# Substitutions in a nanobody against aspartate dehydrogenase

The target was aspartate dehydrogenase from Lachnospiraceae bacterium.

Target sequence, possibly a single domain: MFGRKKKAENSISYDPKTQRPAMRVSICTGEKVAGFIENDTGRFHDMFLIHDNKDLQRFCDMTGTTPEDLEKIY

Starting nanobody, numbered sequentially along the chain: EVQLQESGGGLVQAGGSLRLSCAASGSTSGINYMGWYRQAPGKQREVVAVINSGGIILYVDSVKGRFTISRDNAKNTVYLQMNSLKPEDTAVYYCNVGVNGRLSYEEWGKGTLVTVSS

Every structure and binding effect described here came from prediction rather than laboratory measurement.

## 1. V99F

Entry — V99F, binder against the target: a predicted improvement on the starting design. Neither valine nor phenylalanine at this CDR3 position kept a lasting contact with the target. Binder framework residue Q44 newly packed against target K54, but the contacts did not show why the larger side chain helped. V99F was carried forward as the running best.

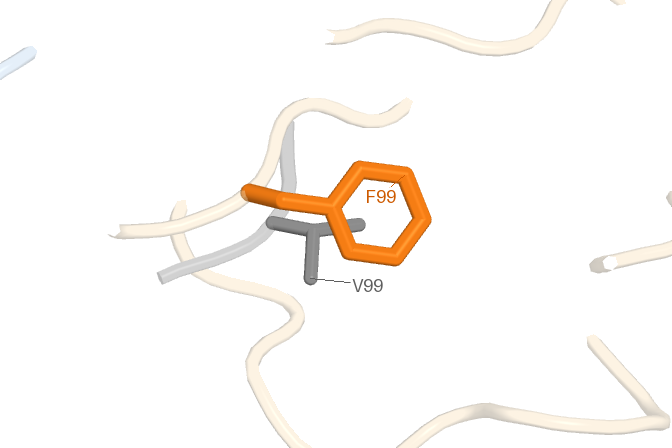
V99F, with the old side chain gray and the new one orange; target residues, blue in close-ups, are too distant to appear. Here and below, any dashes link polar atoms that lie close in one sampled model; the description keeps to bonds found in a majority of the models.

## 2. N52S/L58N

The N52S/L58N form was predicted to grip the target far less tightly than the running best, and it could not be placed reliably. In CDR2, binder N52 had hydrogen-bonded to the backbone of target D46 and touched M47, while binder L58 had rested against target F36, M47, F59 and M62. Serine may have been too short for that bond, and asparagine too polar for that hydrophobic patch, but their effects were not separated.

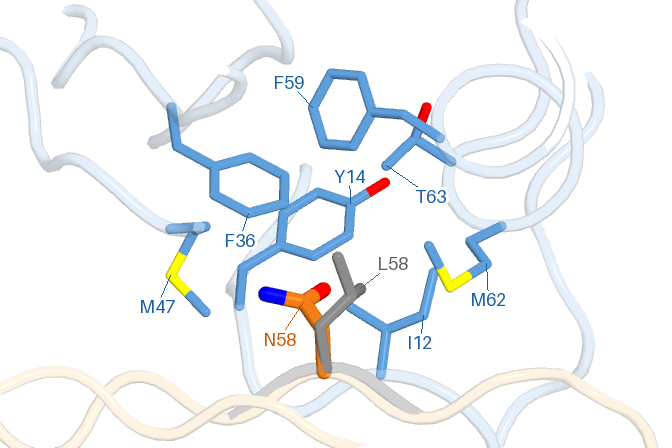
L58N laid onto the earlier pose, with target residues including F36, M47, F59 and M62.

## 3. Y33V

Consider Y33V, which greatly worsened predicted binding. Binder Y33, in CDR1, had lain along the target strand at D46, M47 and F48. With valine, no dependable bound arrangement emerged. A short, branched side chain probably could not cover the surface that the flat ring had spanned.

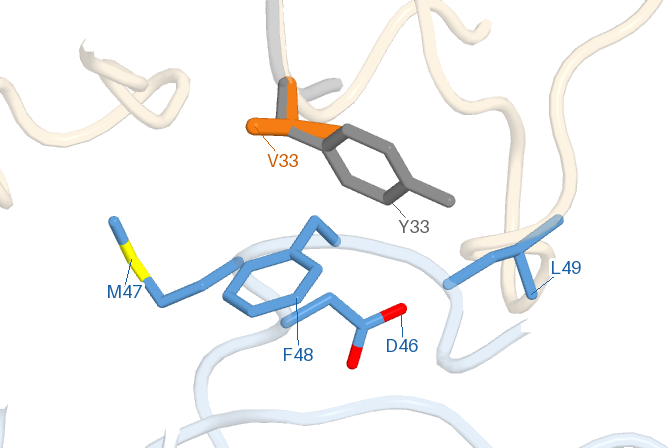
Y33V laid onto the earlier pose, beside target D46, M47, F48 and L49.

## 4. I57Q/E106Y

Once I57Q/E106Y was introduced, the modelled interaction weakened sharply, leaving the binder's position uncertain. Binder I57, in CDR2, had hydrogen-bonded through its backbone to target S13. Binder E106, in CDR3, had packed against target L49 and hydrogen-bonded to H51. Glutamine keeps the same backbone groups, so replacing the acid with a bulky ring was the more obvious suspect, although neither substitution was tested alone.

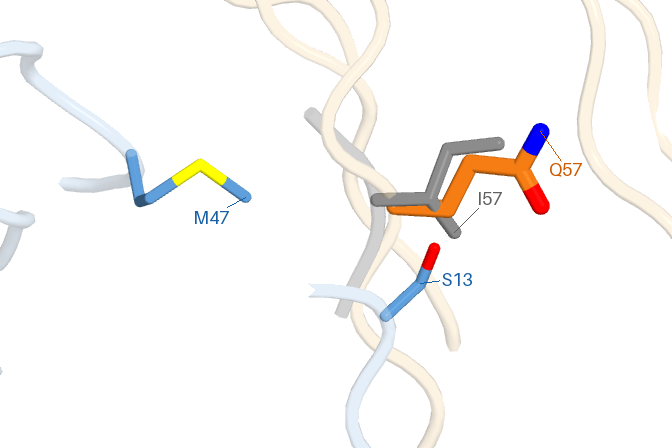
I57Q with target S13 and M47.

## 5. L58F/E106D

Entry — L58F/E106D: a predicted regression from the running best. Binder F58 kept target F36, M47 and M62 as partners but exchanged target F59 for Y14. Binder D106 retained the glutamate's contacts with target L49 and H51, and binder Y33 gained a hydrogen bond to the backbone of target L49. The rigid ring may have fitted less well than leucine, or the shorter acid may have bonded less favorably.

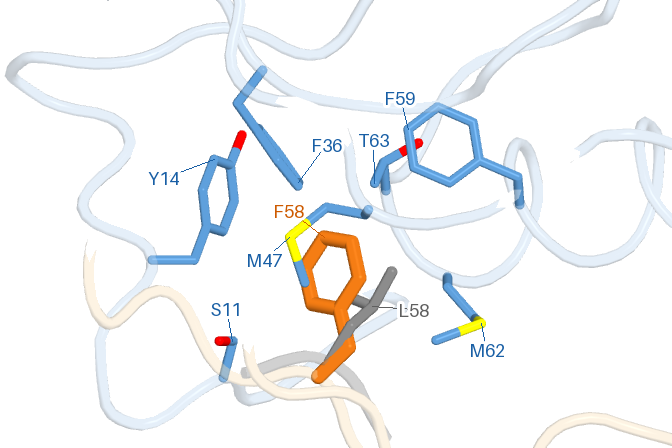
L58F among target residues including Y14, F36, M47, F59 and M62.

## 6. E106G

The E106G form was expected to hold the target much more loosely, and no trustworthy complex was obtained. Glycine removed the side chain that had met target L49 and hydrogen-bonded to H51, and it may also have made CDR3 more flexible. This lone substitution showed that the prediction depended on binder position 106.

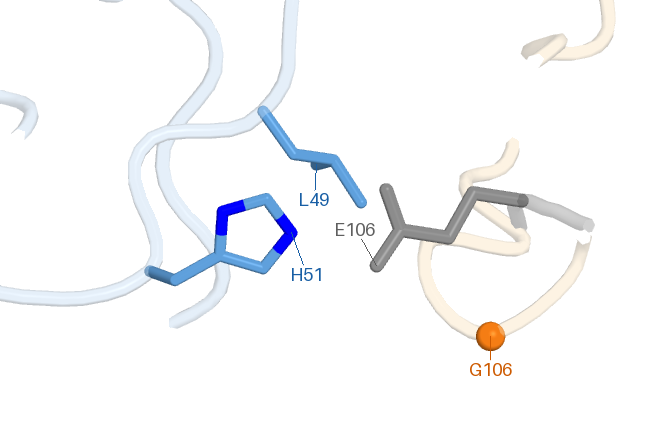
E106G laid onto the earlier pose, with target L49 and H51.

## 7. N32P/Y33W

Consider N32P/Y33W, which made computed binding far worse and left the docking unresolved. In CDR1, binder N32 had only grazed target D46, whereas binder Y33 had covered target D46, M47 and F48. Tryptophan preserved aromatic character but may have been too large, while proline could have distorted the loop. Either might have accounted for the loss.

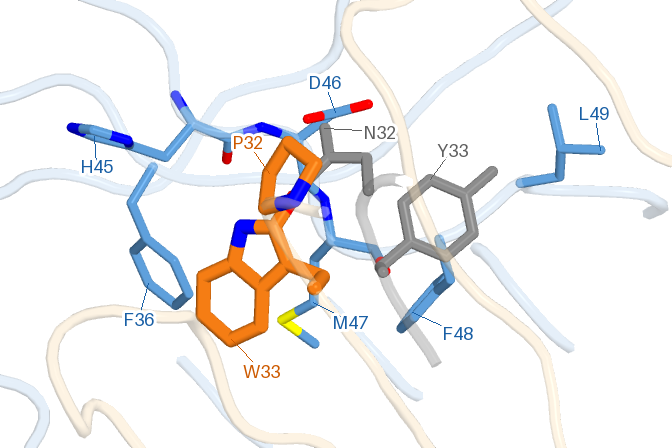
N32P/Y33W near target residues including H45, D46, M47 and F48.

## 8. I56N/Y59R

Once I56N/Y59R was introduced into CDR2, the predicted interaction weakened. Binder I56 had nestled among target Y14, F36, H45 and M47. Asparagine kept F36 and M47 and added hydrogen bonds to target Q19 and the S13 backbone. Binder R59 packed against target S11 and bonded to it through the main chain, where tyrosine had merely brushed S11 and M62.

Elsewhere, binder Y37, L58 and V60 gained contacts with target H51, F48 and R58, respectively, while binder Q44, V50 and L58 lost target K54, F48 and F36. The new hydrogen bonds apparently did not repay the lost nonpolar packing, perhaps because polar groups must shed water to form them.

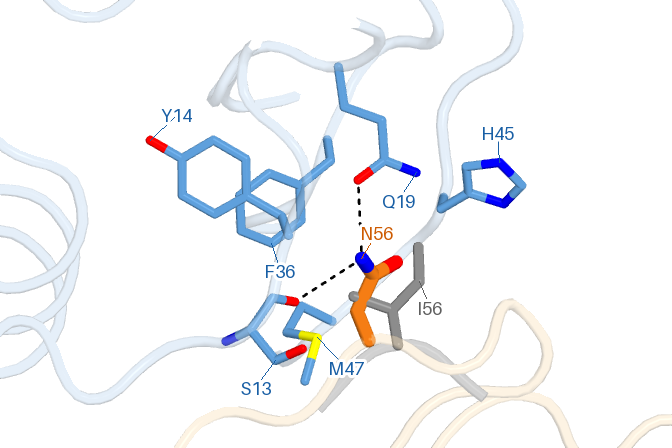
I56N with target S13, Y14, Q19, F36, H45 and M47.

## 9. Y33M

Entry — Y33M: a large predicted regression from the running best. The binder tyrosine's packing along target D46, M47 and F48 gave way to an uncertain placement. Methionine is longer and more adaptable than valine, yet it too fared poorly, suggesting that this strand called for tyrosine's shape as well as a nonpolar surface.

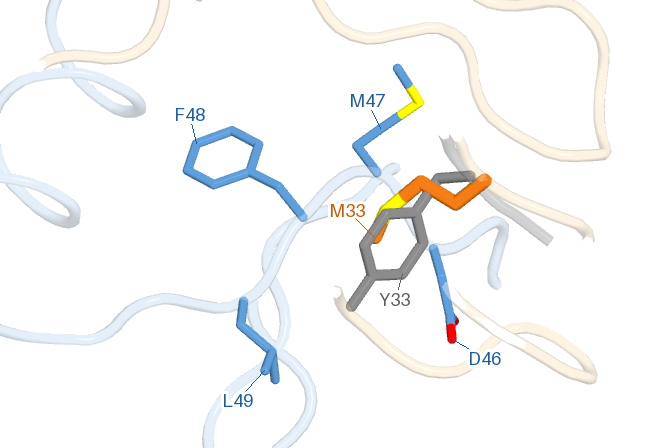
Y33M laid onto the earlier pose, beside target D46, M47, F48 and L49.

## 10. Y59H

The Y59H form was predicted to grip the target about as tightly as the running best. Binder Y59 had made only glancing contact with target S11 and M62, and histidine just skimmed M62. With so little engaged, exchanging one ring for another probably had little to disturb. The V99F design remained the running best.

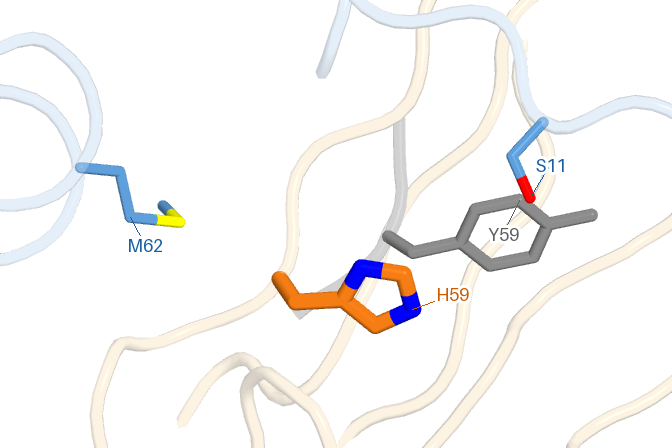
Y59H with target S11 and M62.

## 11. L58W

Consider L58W, which severely worsened modelled binding. Binder L58 had fitted between target strand residues F36 and M47 and helix residues F59 and M62, but the tryptophan candidate had no convincing bound position. The bulky indole probably exceeded the available space, so hydrophobicity alone did not appear sufficient here.

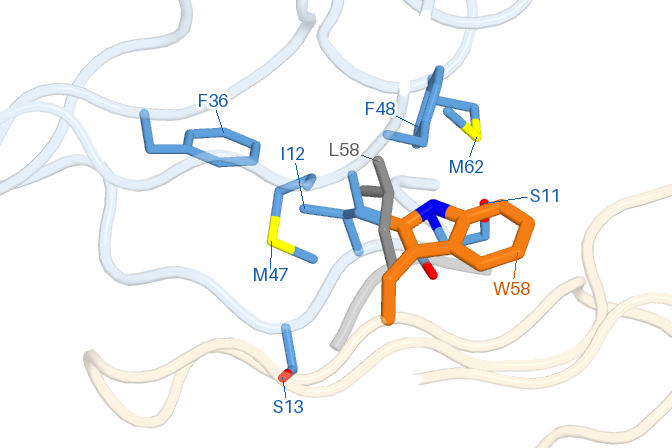
L58W among target residues including F36, M47, F48 and M62.

## 12. G54D/R102G

Once G54D/R102G was introduced, the predicted interaction strengthened. Binder G54, in CDR2, had lacked a stable partner, whereas aspartate formed a salt bridge with target R43 and a hydrogen bond to H45. Binder position 102, in CDR3, made no persistent contact before or after. Binder K64 and W108 also gained packing against target N10 and H51, respectively.

Placing an acid beside the target's arginine was the most direct explanation, although removing the binder's arginine could have helped indirectly. Both substitutions joined V99F in the running best.

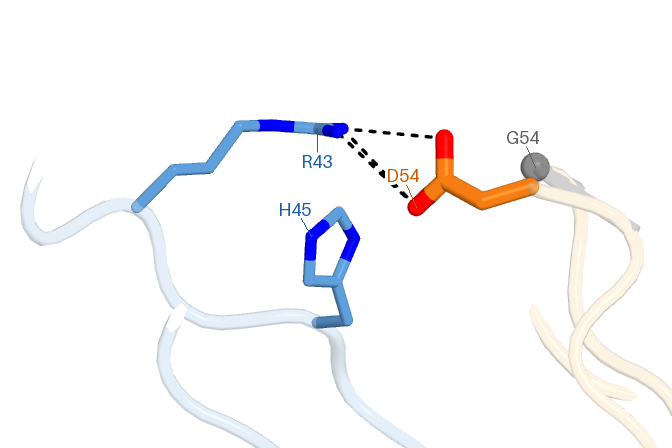
G54D with target R43 and H45.

## 13. I56K

Entry — I56K: a steep predicted regression from the new running best. Of binder I56's partners, target Y14, F36, H45 and M47, lysine retained only M47. A charged, flexible side chain was probably a poor match for this largely aromatic patch, in keeping with the decline of the candidate containing I56N.

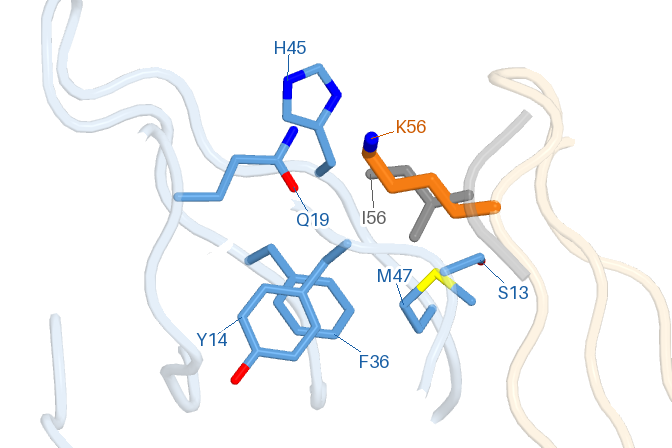
I56K among target residues including Y14, F36, H45 and M47.

## 14. G101K/E106A

The G101K/E106A form was computed to grip the target far less tightly. In CDR3, binder K101 only just reached target R24 and D46, where glycine had made no steady contact. Binder A106 lost the glutamate's packing and hydrogen bond with target H51 and scarcely met L49, though binder L58 gained target F48. The loss at position 106 echoed E106G and was the likelier cause, but a cost from lysine could not be excluded.

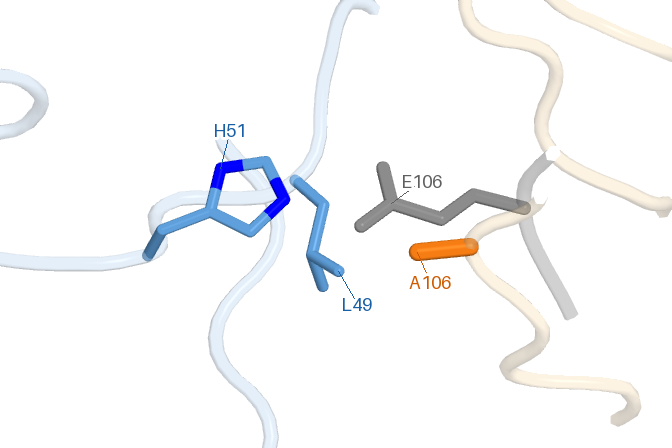
E106A with target L49 and H51.

## 15. L58H/G102S

Consider L58H/G102S, which greatly worsened predicted binding and shifted the binder on the target. Binder H58 kept leucine's contacts with target I12, F36 and M47, added Y14 and a hydrogen bond to the S13 backbone, and lost F59 and M62. Binder S102 lightly touched target E31, where glycine had had no regular partner.

Binder Y33, N52 and Y59 gained hydrogen bonds to target L49, H45 and S13, respectively. However, binder Y33 lost target F48, and target R58 lost both its salt bridge with binder E46 and its packing with binder V47. The more polar histidine may have drawn the binder away from the target helix.

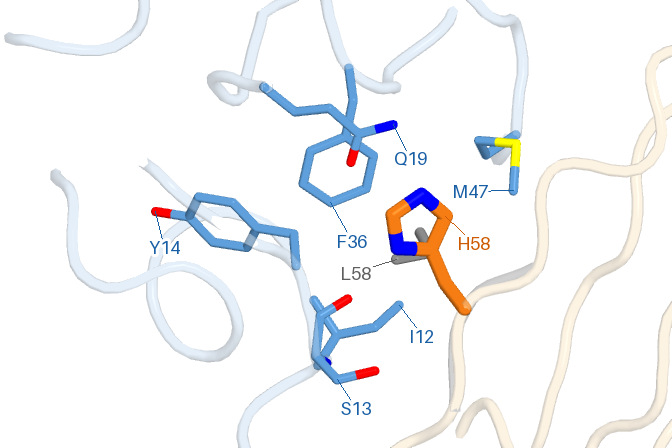
L58H with the old binder laid onto the new pose, near target residues including I12, S13, Y14, F36 and M47.

## 16. N52Y

Once N52Y was introduced, the computed interaction weakened drastically, and no binding geometry could be trusted. The compact amide of binder N52 had hydrogen-bonded to the backbone of target D46 while lying against M47. Tyrosine probably could not reproduce that close approach and may have crowded the strand.

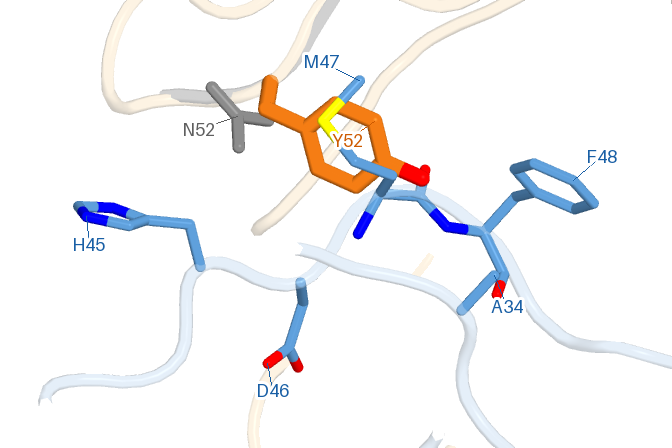
N52Y laid onto the earlier pose, with target A34, H45, D46, M47 and F48.

## 17. Y59L/S104Y

Entry — Y59L/S104Y: essentially no predicted change from the running best. Binder L59 gave up tyrosine's packing against target S11 and only grazed M62. In CDR3, binder Y104 packed against target L49, replacing a hydrogen bond from the serine's backbone to target E31. Binder L58 gained target F48, while binder K64 lost target N10. These exchanges may have cancelled out or simply mattered little, and neither substitution was kept.

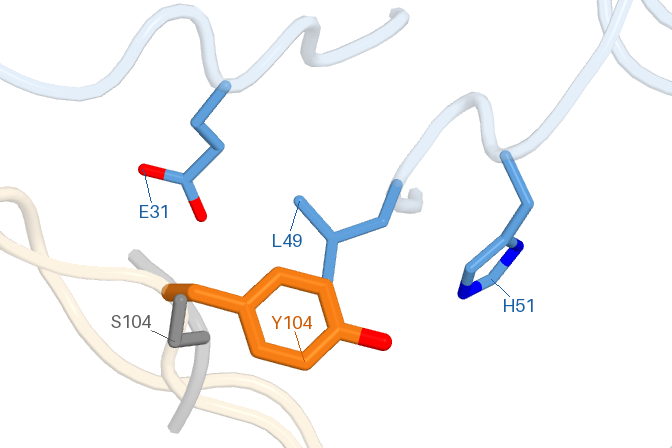
S104Y with target E31, L49 and H51.

## The resulting design and the target's preferences

The overall best was G54D/V99F/R102G. Its predicted binding was far better than that of the starting design, with moderate confidence in the modelled interface.

Final sequence: EVQLQESGGGLVQAGGSLRLSCAASGSTSGINYMGWYRQAPGKQREVVAVINSDGIILYVDSVKGRFTISRDNAKNTVYLQMNSLKPEDTAVYYCNVGFNGGLSYEEWGKGTLVTVSS

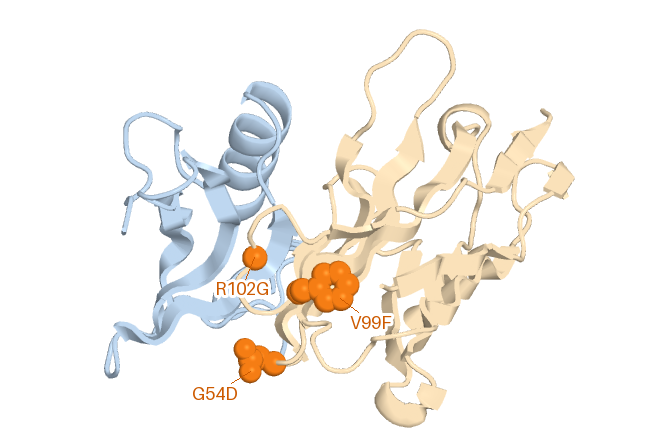
The whole final complex, with the target pale blue, the binder pale orange and side chains that differ from the start as orange spheres.

The predictions favored a closely fitted core around target M47. On the binder, this meant tyrosine at 33 along the target's D46–F48 strand, a compact amide at 52 bonding to its backbone, and branched aliphatic side chains at 56 and 58. Binder I56 met target Y14, F36 and H45, while binder L58 reached across to the target helix at F59 and M62.

Around that core, the favored design paired binder E106 with target H51, binder E46 with target R58, and the backbone of binder I57 with target S13. An acid at binder 54 appeared to suit target R43 and H45, although it was tested only alongside R102G. Phenylalanine at binder 99 helped without steady contact, and binder positions 59 and 104 tolerated some variation.

The predictions argued against replacing binder Y33 or N52, putting polar or charged groups at 56, putting polar or aromatic side chains at 58, and removing the glutamate at 106. Candidates that gained hydrogen bonds while giving up core packing were predicted to bind less well.